# Mutating a nanobody against the enamine deaminase RidA

The starting design was a nanobody of 122 residues, modelled against the enamine deaminase RidA from Rhodospirillales.

Target sequence: MTIHNPDSIAAPVGAYVHGLETAPGARILHVSGQIGMAKDGTIPAGTKAQSELVWQNIAEILASAGMEISDIVKMTAYLLGPEDLADYGAARTAALAGHKPTSTLIFVAGLVKPELRVEVEVVAAKA

Starting nanobody: QVQLVESGGGLVQAGGSLRLSCAASGRSLSLYVVGWFRQAPGKERDIVAAIIVSGGSTYYADSVKGRFTISRDNAKNTVYLQMNSLKPEDTAVYYCNAADLESFGSEAEGSWGQGTQVTVSS

Co-folded model of the target and the binder:
Amino acid sequence: MTIHNPDSIAAPVGAYVHGLETAPGARILHVSGQIGMAKDGTIPAGTKAQSELVWQNIAEILASAGMEISDIVKMTAYLLGPEDLADYGAARTAALAGHKPTSTLIFVAGLVKPELRVEVEVVAAKA
Amino acid sequence: QVQLVESGGGLVQAGGSLRLSCAASGRSLSLYVVGWFRQAPGKERDIVAAIIVSGGSTYYADSVKGRFTISRDNAKNTVYLQMNSLKPEDTAVYYCNAADLESFGSEAEGSWGQGTQVTVSS
Repeated sequence: MTIHNPDSIAAPVGAYVHGLETAPGARILHVSGQIGMAKDGTIPAGTKAQSELVWQNIAEILASAGMEISDIVKMTAYLLGPEDLADYGAARTAALAGHKPTSTLIFVAGLVKPELRVEVEVVAAKA
Repeated sequence: QVQLVESGGGLVQAGGSLRLSCAASGRSLSLYVVGWFRQAPGKERDIVAAIIVSGGSTYYADSVKGRFTISRDNAKNTVYLQMNSLKPEDTAVYYCNAADLESFGSEAEGSWGQGTQVTVSS
């Protein structure tokens, strides 16, 4: 993958890059938005536990395609508000383990279930 | 990269007030979420308050709501924590963090100050 952080705009302020160009012919995996749901269908209370499950689920989906976290090129995170930032940020940082994808975070009015605090969708690519 | 220096800590009697400052250099704080975290001996670092500097949205931990106020001064590139009605349980080292929205609160990411001690005597 080729990183594009042009000097003509403000440098990234965190653990992301402005652009990622994938290699020609790379396999592309589109991952549906993951919520903090365990295999048995339970949703733990709170942003920390939900965020950890989100990343566990993403890692399992990537592994099923022979991919890993470092193959993520794009992620989009949906949180309810500033109260979720610290717990989500810690979980994201641990899961990405130094990998810097392209990244969007949005505060939303709600997720589909009232107990949900976080949802993350990703796109991965592997040559 | 942004560099952060906390100041304003000290010893104060219960019921007293302190104002902490988080002064930044290198980059404008308007690019970041800035927050105050605290760590008492033997405990994990806990969020106290945060501000999304560009928009002014704030968050407060339940234990400090109504007593603490986070604010910004863009001209001085500084974020403040006004701490009123201090209690002995507020005793901790207070750390400032500046990070993008997605890595805020991570000890491995973003910029952290060295910390300032707040001690509240009963």

Residues are numbered sequentially along each chain, not by an antibody scheme. All structures and outcomes described here are computed predictions, unverified by experiment.

The nanobody's CDR1 lay against the target loop around Val13 and reached Leu85, while CDR2 met Pro82, Glu83 and Phe107. CDR3 spanned that loop, the helical surface from Leu85 to Thr93, and the strand bearing Ser103 and Leu105. Each variant was made from, and compared with, the best design so far, called the template.

## E102I

Binder Glu102, in CDR3, formed a salt bridge with target Arg92, hydrogen-bonded to target Ser103 and touched Leu105. E102I seemed unfavorable to predicted binding. The variant had no reliable pose, perhaps because isoleucine can make neither polar interaction.

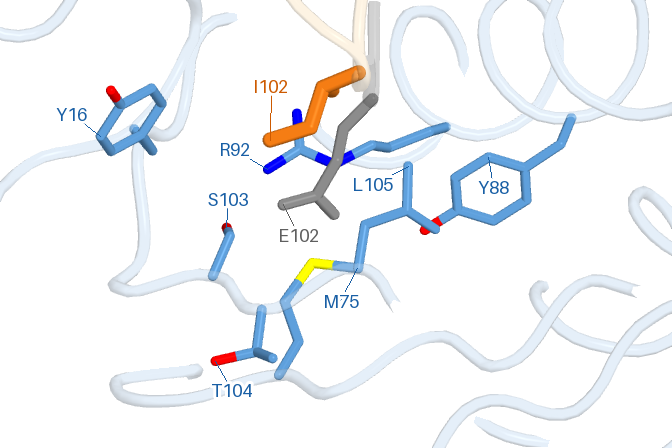
E102I near target Tyr16, Arg92, Ser103 and Leu105, with the old side chain gray, the new one orange and target residues blue. Here and below, any dashes link polar atoms that lie close in one sampled model; only those that persist from model to model count as bonds in the text.

## V33I

Binder Val33, in CDR1, rested against target Leu85. In silico, V33I lowered affinity. No dependable pose emerged, and the extra carbon may have crowded an already snug contact.

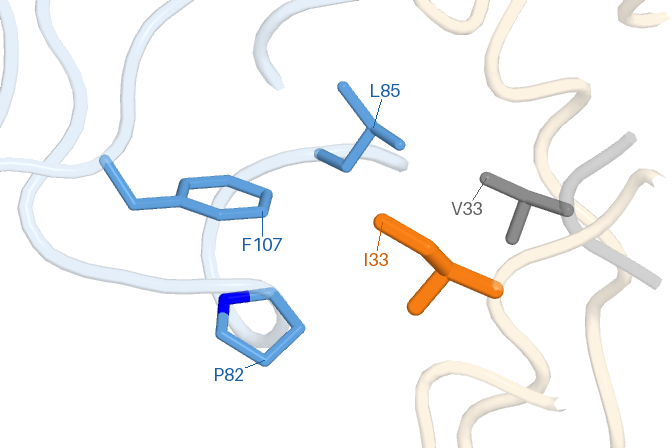
V33I with target Pro82, Leu85 and Phe107.

## D100I/L101M

In the binder's CDR3, Asp100 touched target Val13, Gly14 and Tyr16, while Leu101 met Leu105 and Phe107. The D100I/L101M variant showed reduced predicted binding. Its placement was uncertain, and the loss could not be assigned to either mutation alone.

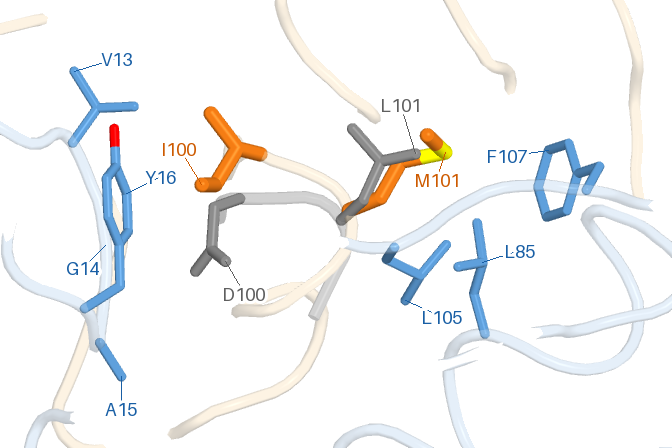
D100I/L101M with target Val13 through Tyr16, Leu85, Leu105 and Phe107.

## S57K/L101K

Binder Ser57, in CDR2, only grazed target Pro82, and binder Leu101 lay against Leu105 and Phe107. S57K/L101K tended to improve modelled binding and became the template. Lys57 made fuller contact with Pro82, while Lys101 kept Leu105 but lost Phe107. Lysine's long hydrocarbon stem can cover a nonpolar surface while its charge stays in water, which may have helped, although neither mutation was tested alone.

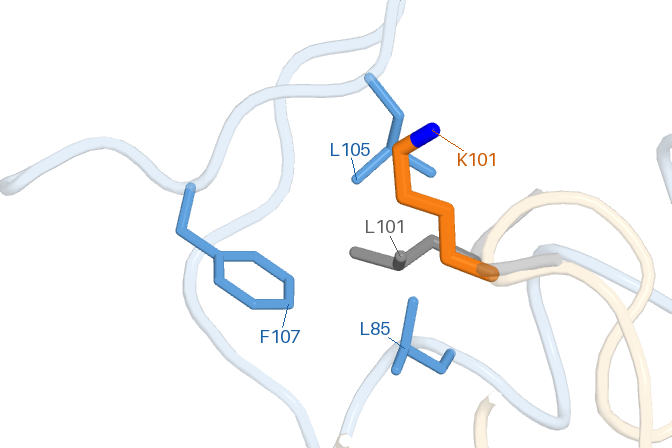
L101K with target Leu85, Leu105 and Phe107.

## E102M

The template retained Glu102, with its polar bonds to target Arg92 and Ser103. With E102M, predicted binding suffered greatly. The nanobody shifted, leaving Met102 just brushing target Val13 and Tyr16. Binder Phe37 gained target Ala86, but binder Leu31, Asp100 and Phe104 lost Val13, Gly14 and Ala86, respectively. Like isoleucine, methionine probably lacked the polar group needed to anchor this position.

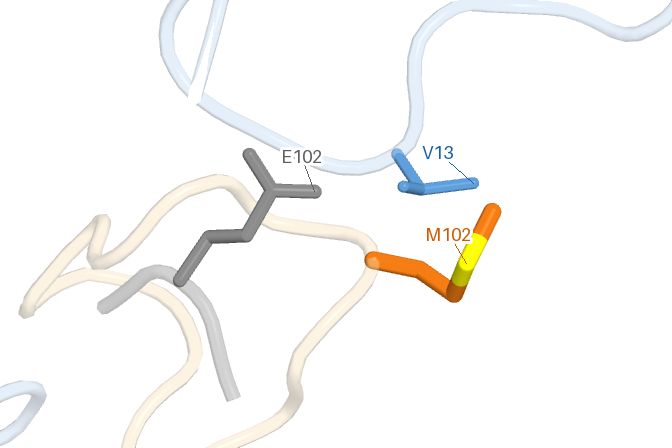
E102M near target Val13, with the old binder laid onto the new pose.

## G105D

Binder Gly105, in CDR3, lightly touched target Ala86 and Ala90. G105D appeared highly unfavorable to predicted binding, and no reliable pose was found. A charged side chain may have fitted poorly beside these helical alanines, or the loop may have needed glycine's flexibility.

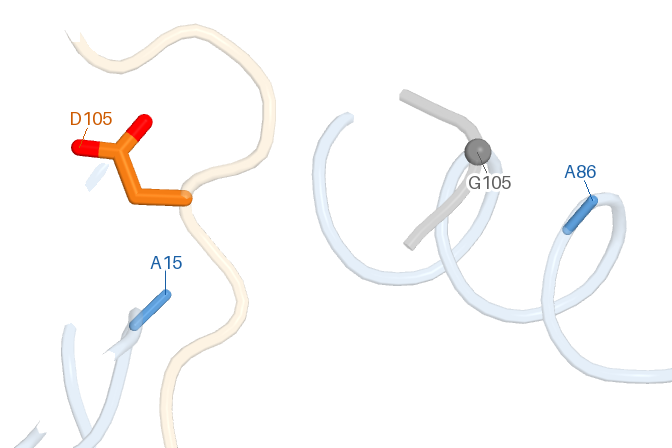
G105D near target Ala15 and Ala86, with the variant laid onto the earlier design's pose.

## T58N

Binder Thr58, in CDR2, made only glancing contact with target Pro82. In silico, T58N sharply lowered affinity. The model could not place the variant with confidence, and so marginal an original contact did not explain the loss.

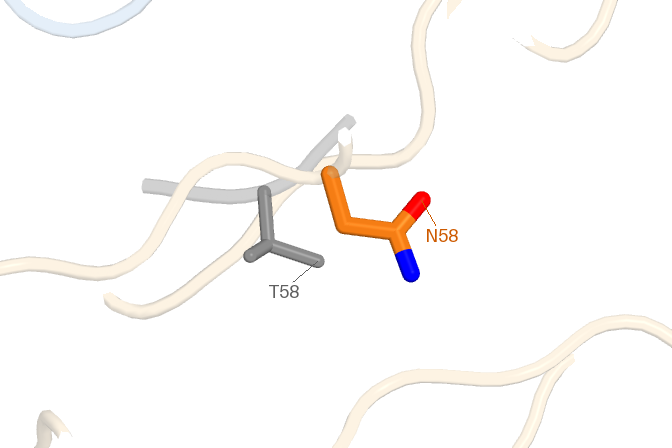
T58N, with no target residue close enough to be drawn.

## I52V/S106G

Binder Ile52, in CDR2, nestled against target Pro82, Leu85 and Phe107, and Ser106, in CDR3, met target Thr93. The I52V/S106G variant showed greatly reduced predicted binding and had no dependable pose. Valine could have underfilled the hydrophobic patch, or glycine could have loosened CDR3, but the two effects were not separated.

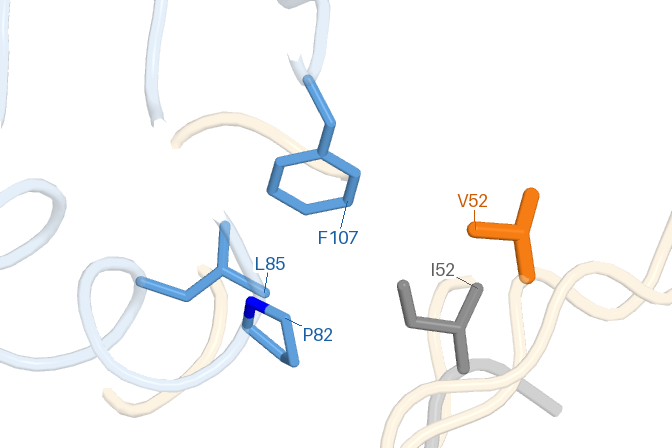
I52V with target Pro82, Leu85 and Phe107.

## K57W/E109Y

Binder Lys57 contacted target Pro82, while Glu109, in CDR3, contacted target Thr93. K57W/E109Y tended to worsen modelled binding. Trp57 kept Pro82, and Tyr109 added Ala15 to Thr93, but binder Asp100 lost target Tyr16. The aromatic rings thus brought no net benefit, though the contacts did not reveal which mutation was responsible.

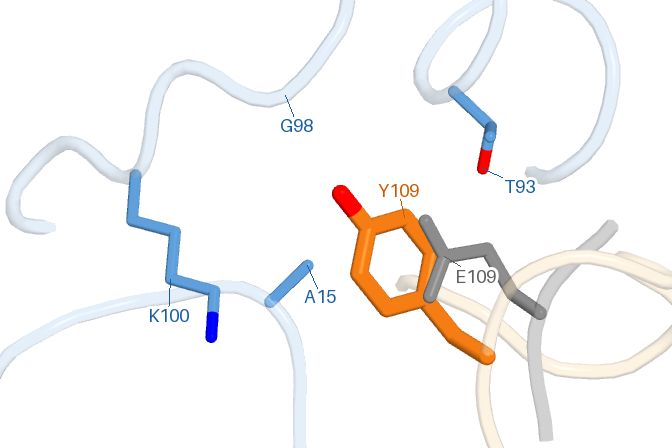
E109Y with target Ala15, Thr93, Gly98 and Lys100.

## K101F

Binder Lys101 lay along target Leu105. With K101F, predicted binding suffered. Phe101 touched the same leucine and found no new partner, so the contacts offered little explanation. A flexible chain with a polar tip may have suited this strand better than a rigid ring.

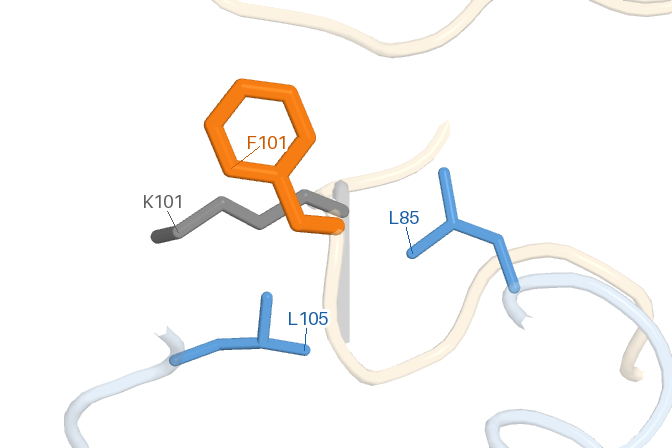
K101F with target Leu85 and Leu105.

## E102H

Binder Glu102 still held its salt bridge to target Arg92, its hydrogen bond to target Ser103 and its contact with Leu105. E102H seemed favorable to predicted binding and was carried into the template. His102 gave up the salt bridge but kept the hydrogen bond, still touched all three residues, and added target Tyr16 and Thr104. Unlike isoleucine and methionine, histidine offered a hydrogen-bonding side chain, which suggested that this ability mattered more than negative charge.

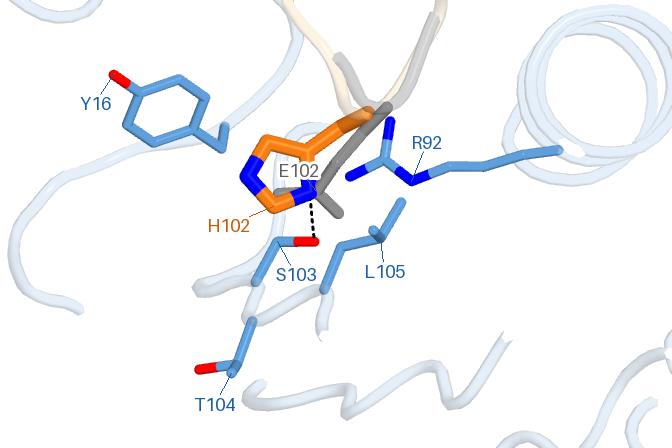
E102H with target Tyr16, Arg92, Ser103, Thr104 and Leu105.

## S106V

Binder Ser106 sat against Thr93 on the target's helix. In silico, S106V lowered affinity substantially, and the pose became uncertain. Valine's branching may have crowded the helix, or the hydroxyl may have been needed. The latter would also fit the earlier variant containing glycine here.

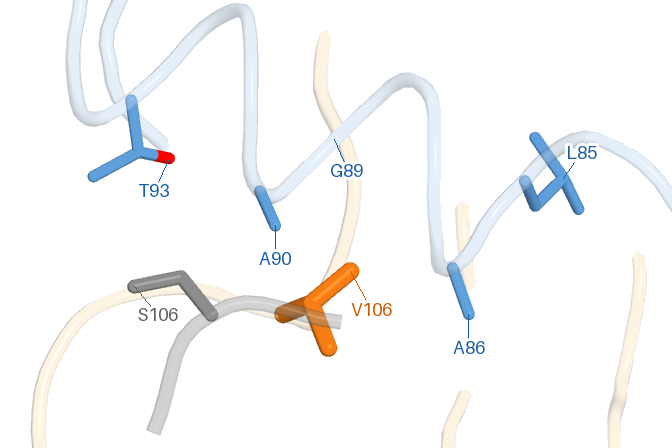
S106V with target Leu85, Ala86, Gly89, Ala90 and Thr93.

## D100S

Binder Asp100 bordered target Val13, Gly14 and Tyr16. The D100S variant showed improved predicted binding and became the template. Ser100 touched only Val13, and binder His102 lost target Leu105, but binder Arg27 gained a hydrogen bond to the backbone of target Ala11. Removing a charge beside this uncharged loop may have eased the cost of shedding water. Isoleucine had also removed it, but was bulkier, nonpolar and accompanied by L101M.

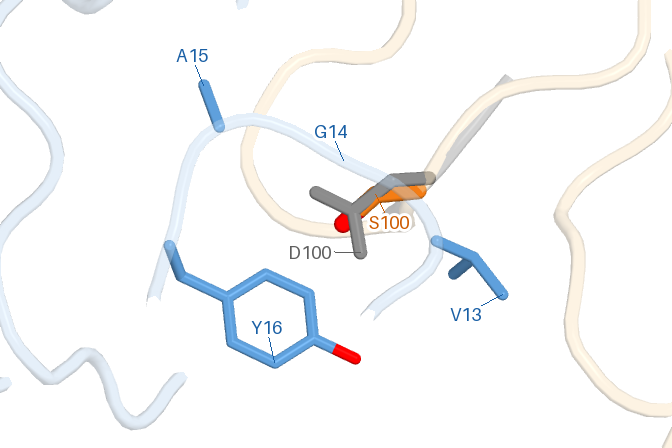
D100S with target Val13, Gly14, Ala15 and Tyr16.

## S103G

The binder's own Ser103, in CDR3, skimmed target Ala15, Gly89, Arg92 and Thr93. S103G tended to worsen modelled binding severely. The pose moved, leaving Gly103 in faint contact with target Leu85, Tyr88 and Gly89. Binder Arg27 gained Val13, and Val33 gained Pro82 and Phe107, but binder Leu31, Ile52 and Lys57 lost Val13, Leu85 and Pro82, respectively. Serine may have served mainly to hold CDR3 in shape.

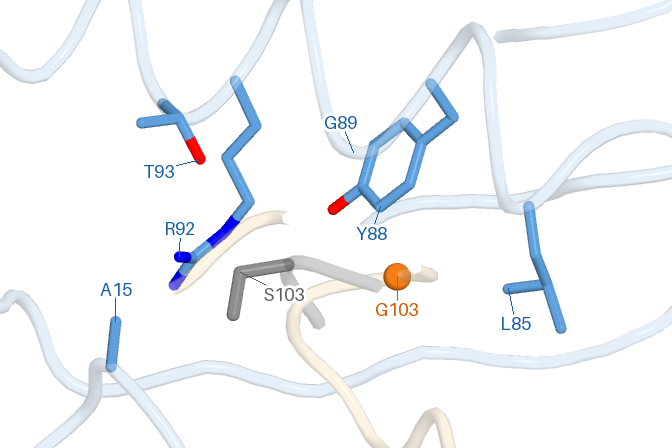
S103G with target Ala15, Leu85, Tyr88, Gly89, Arg92 and Thr93.

## G110S

Binder Gly110, in CDR3, had no persistent contact with the target. With G110S, predicted binding suffered greatly. Ser110 likewise made no lasting contact, while binder Arg27 gained a hydrogen bond to the backbone of target Pro12, Phe37 gained Ala86, and Lys101 gained Leu105. These gains did not explain the result; the loop may have required a backbone conformation that favors glycine.

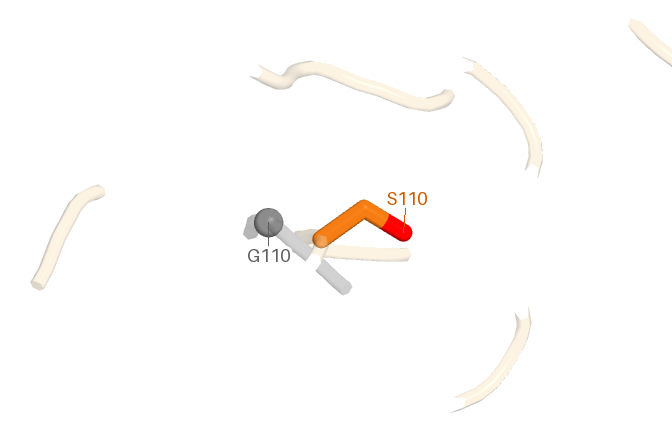
G110S, with no target residue close enough to be drawn.

## The final design

The best design combined S57K/D100S/L101K/E102H. Its predicted binding was far better than that of the starting nanobody, and its interface was modelled with confidence.

Final sequence: QVQLVESGGGLVQAGGSLRLSCAASGRSLSLYVVGWFRQAPGKERDIVAAIIVSGGKTYYADSVKGRFTISRDNAKNTVYLQMNSLKPEDTAVYYCNAASKHSFGSEAEGSWGQGTQVTVSS

In this model, binder Lys57 touched target Pro82 and Phe107, and Lys101 hydrogen-bonded to the backbone of target Leu105. His102 contacted target Tyr16 and Thr104, hydrogen-bonded to target Ser103 and made a backbone hydrogen bond with Arg92.

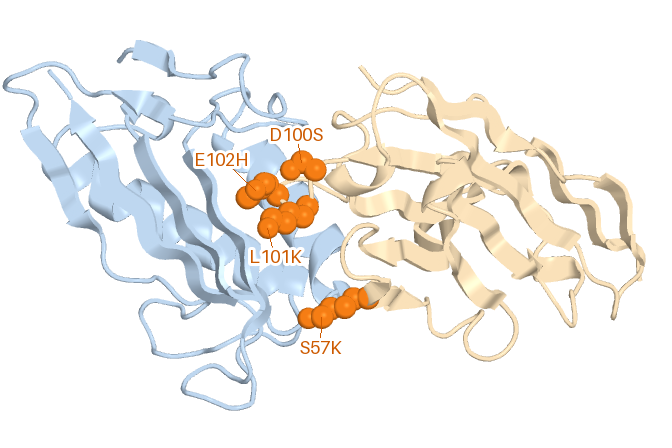
The final complex, with the target pale blue, the binder pale orange and the side chains that differ from the start as orange spheres.

## What the target wants from a binder

The predictions favored a hydrogen-bonding side chain at binder position 102, best of all histidine, facing target Ser103. They favored small, neutral serine at 100 beside target Val13, and lysines at 57 and 101, which were introduced together.

The better designs also kept binder Val33, Ile52, Tyr59 and Phe104 over the largely hydrophobic surface around target Pro82, Leu85, Ala86 and Phe107. Binder Arg27, Leu31 and Tyr32 held the loop from target Ala11 to Val13, while Ser106 and Glu109 met Thr93.

The predictions argued against nonpolar residues at binder position 102, phenylalanine at 101, and added bulk at 33 or 106. They also favored keeping binder Thr58, Ser103, Gly105 and Gly110, where the mutations tried were very costly even though these residues touched the target lightly or not at all.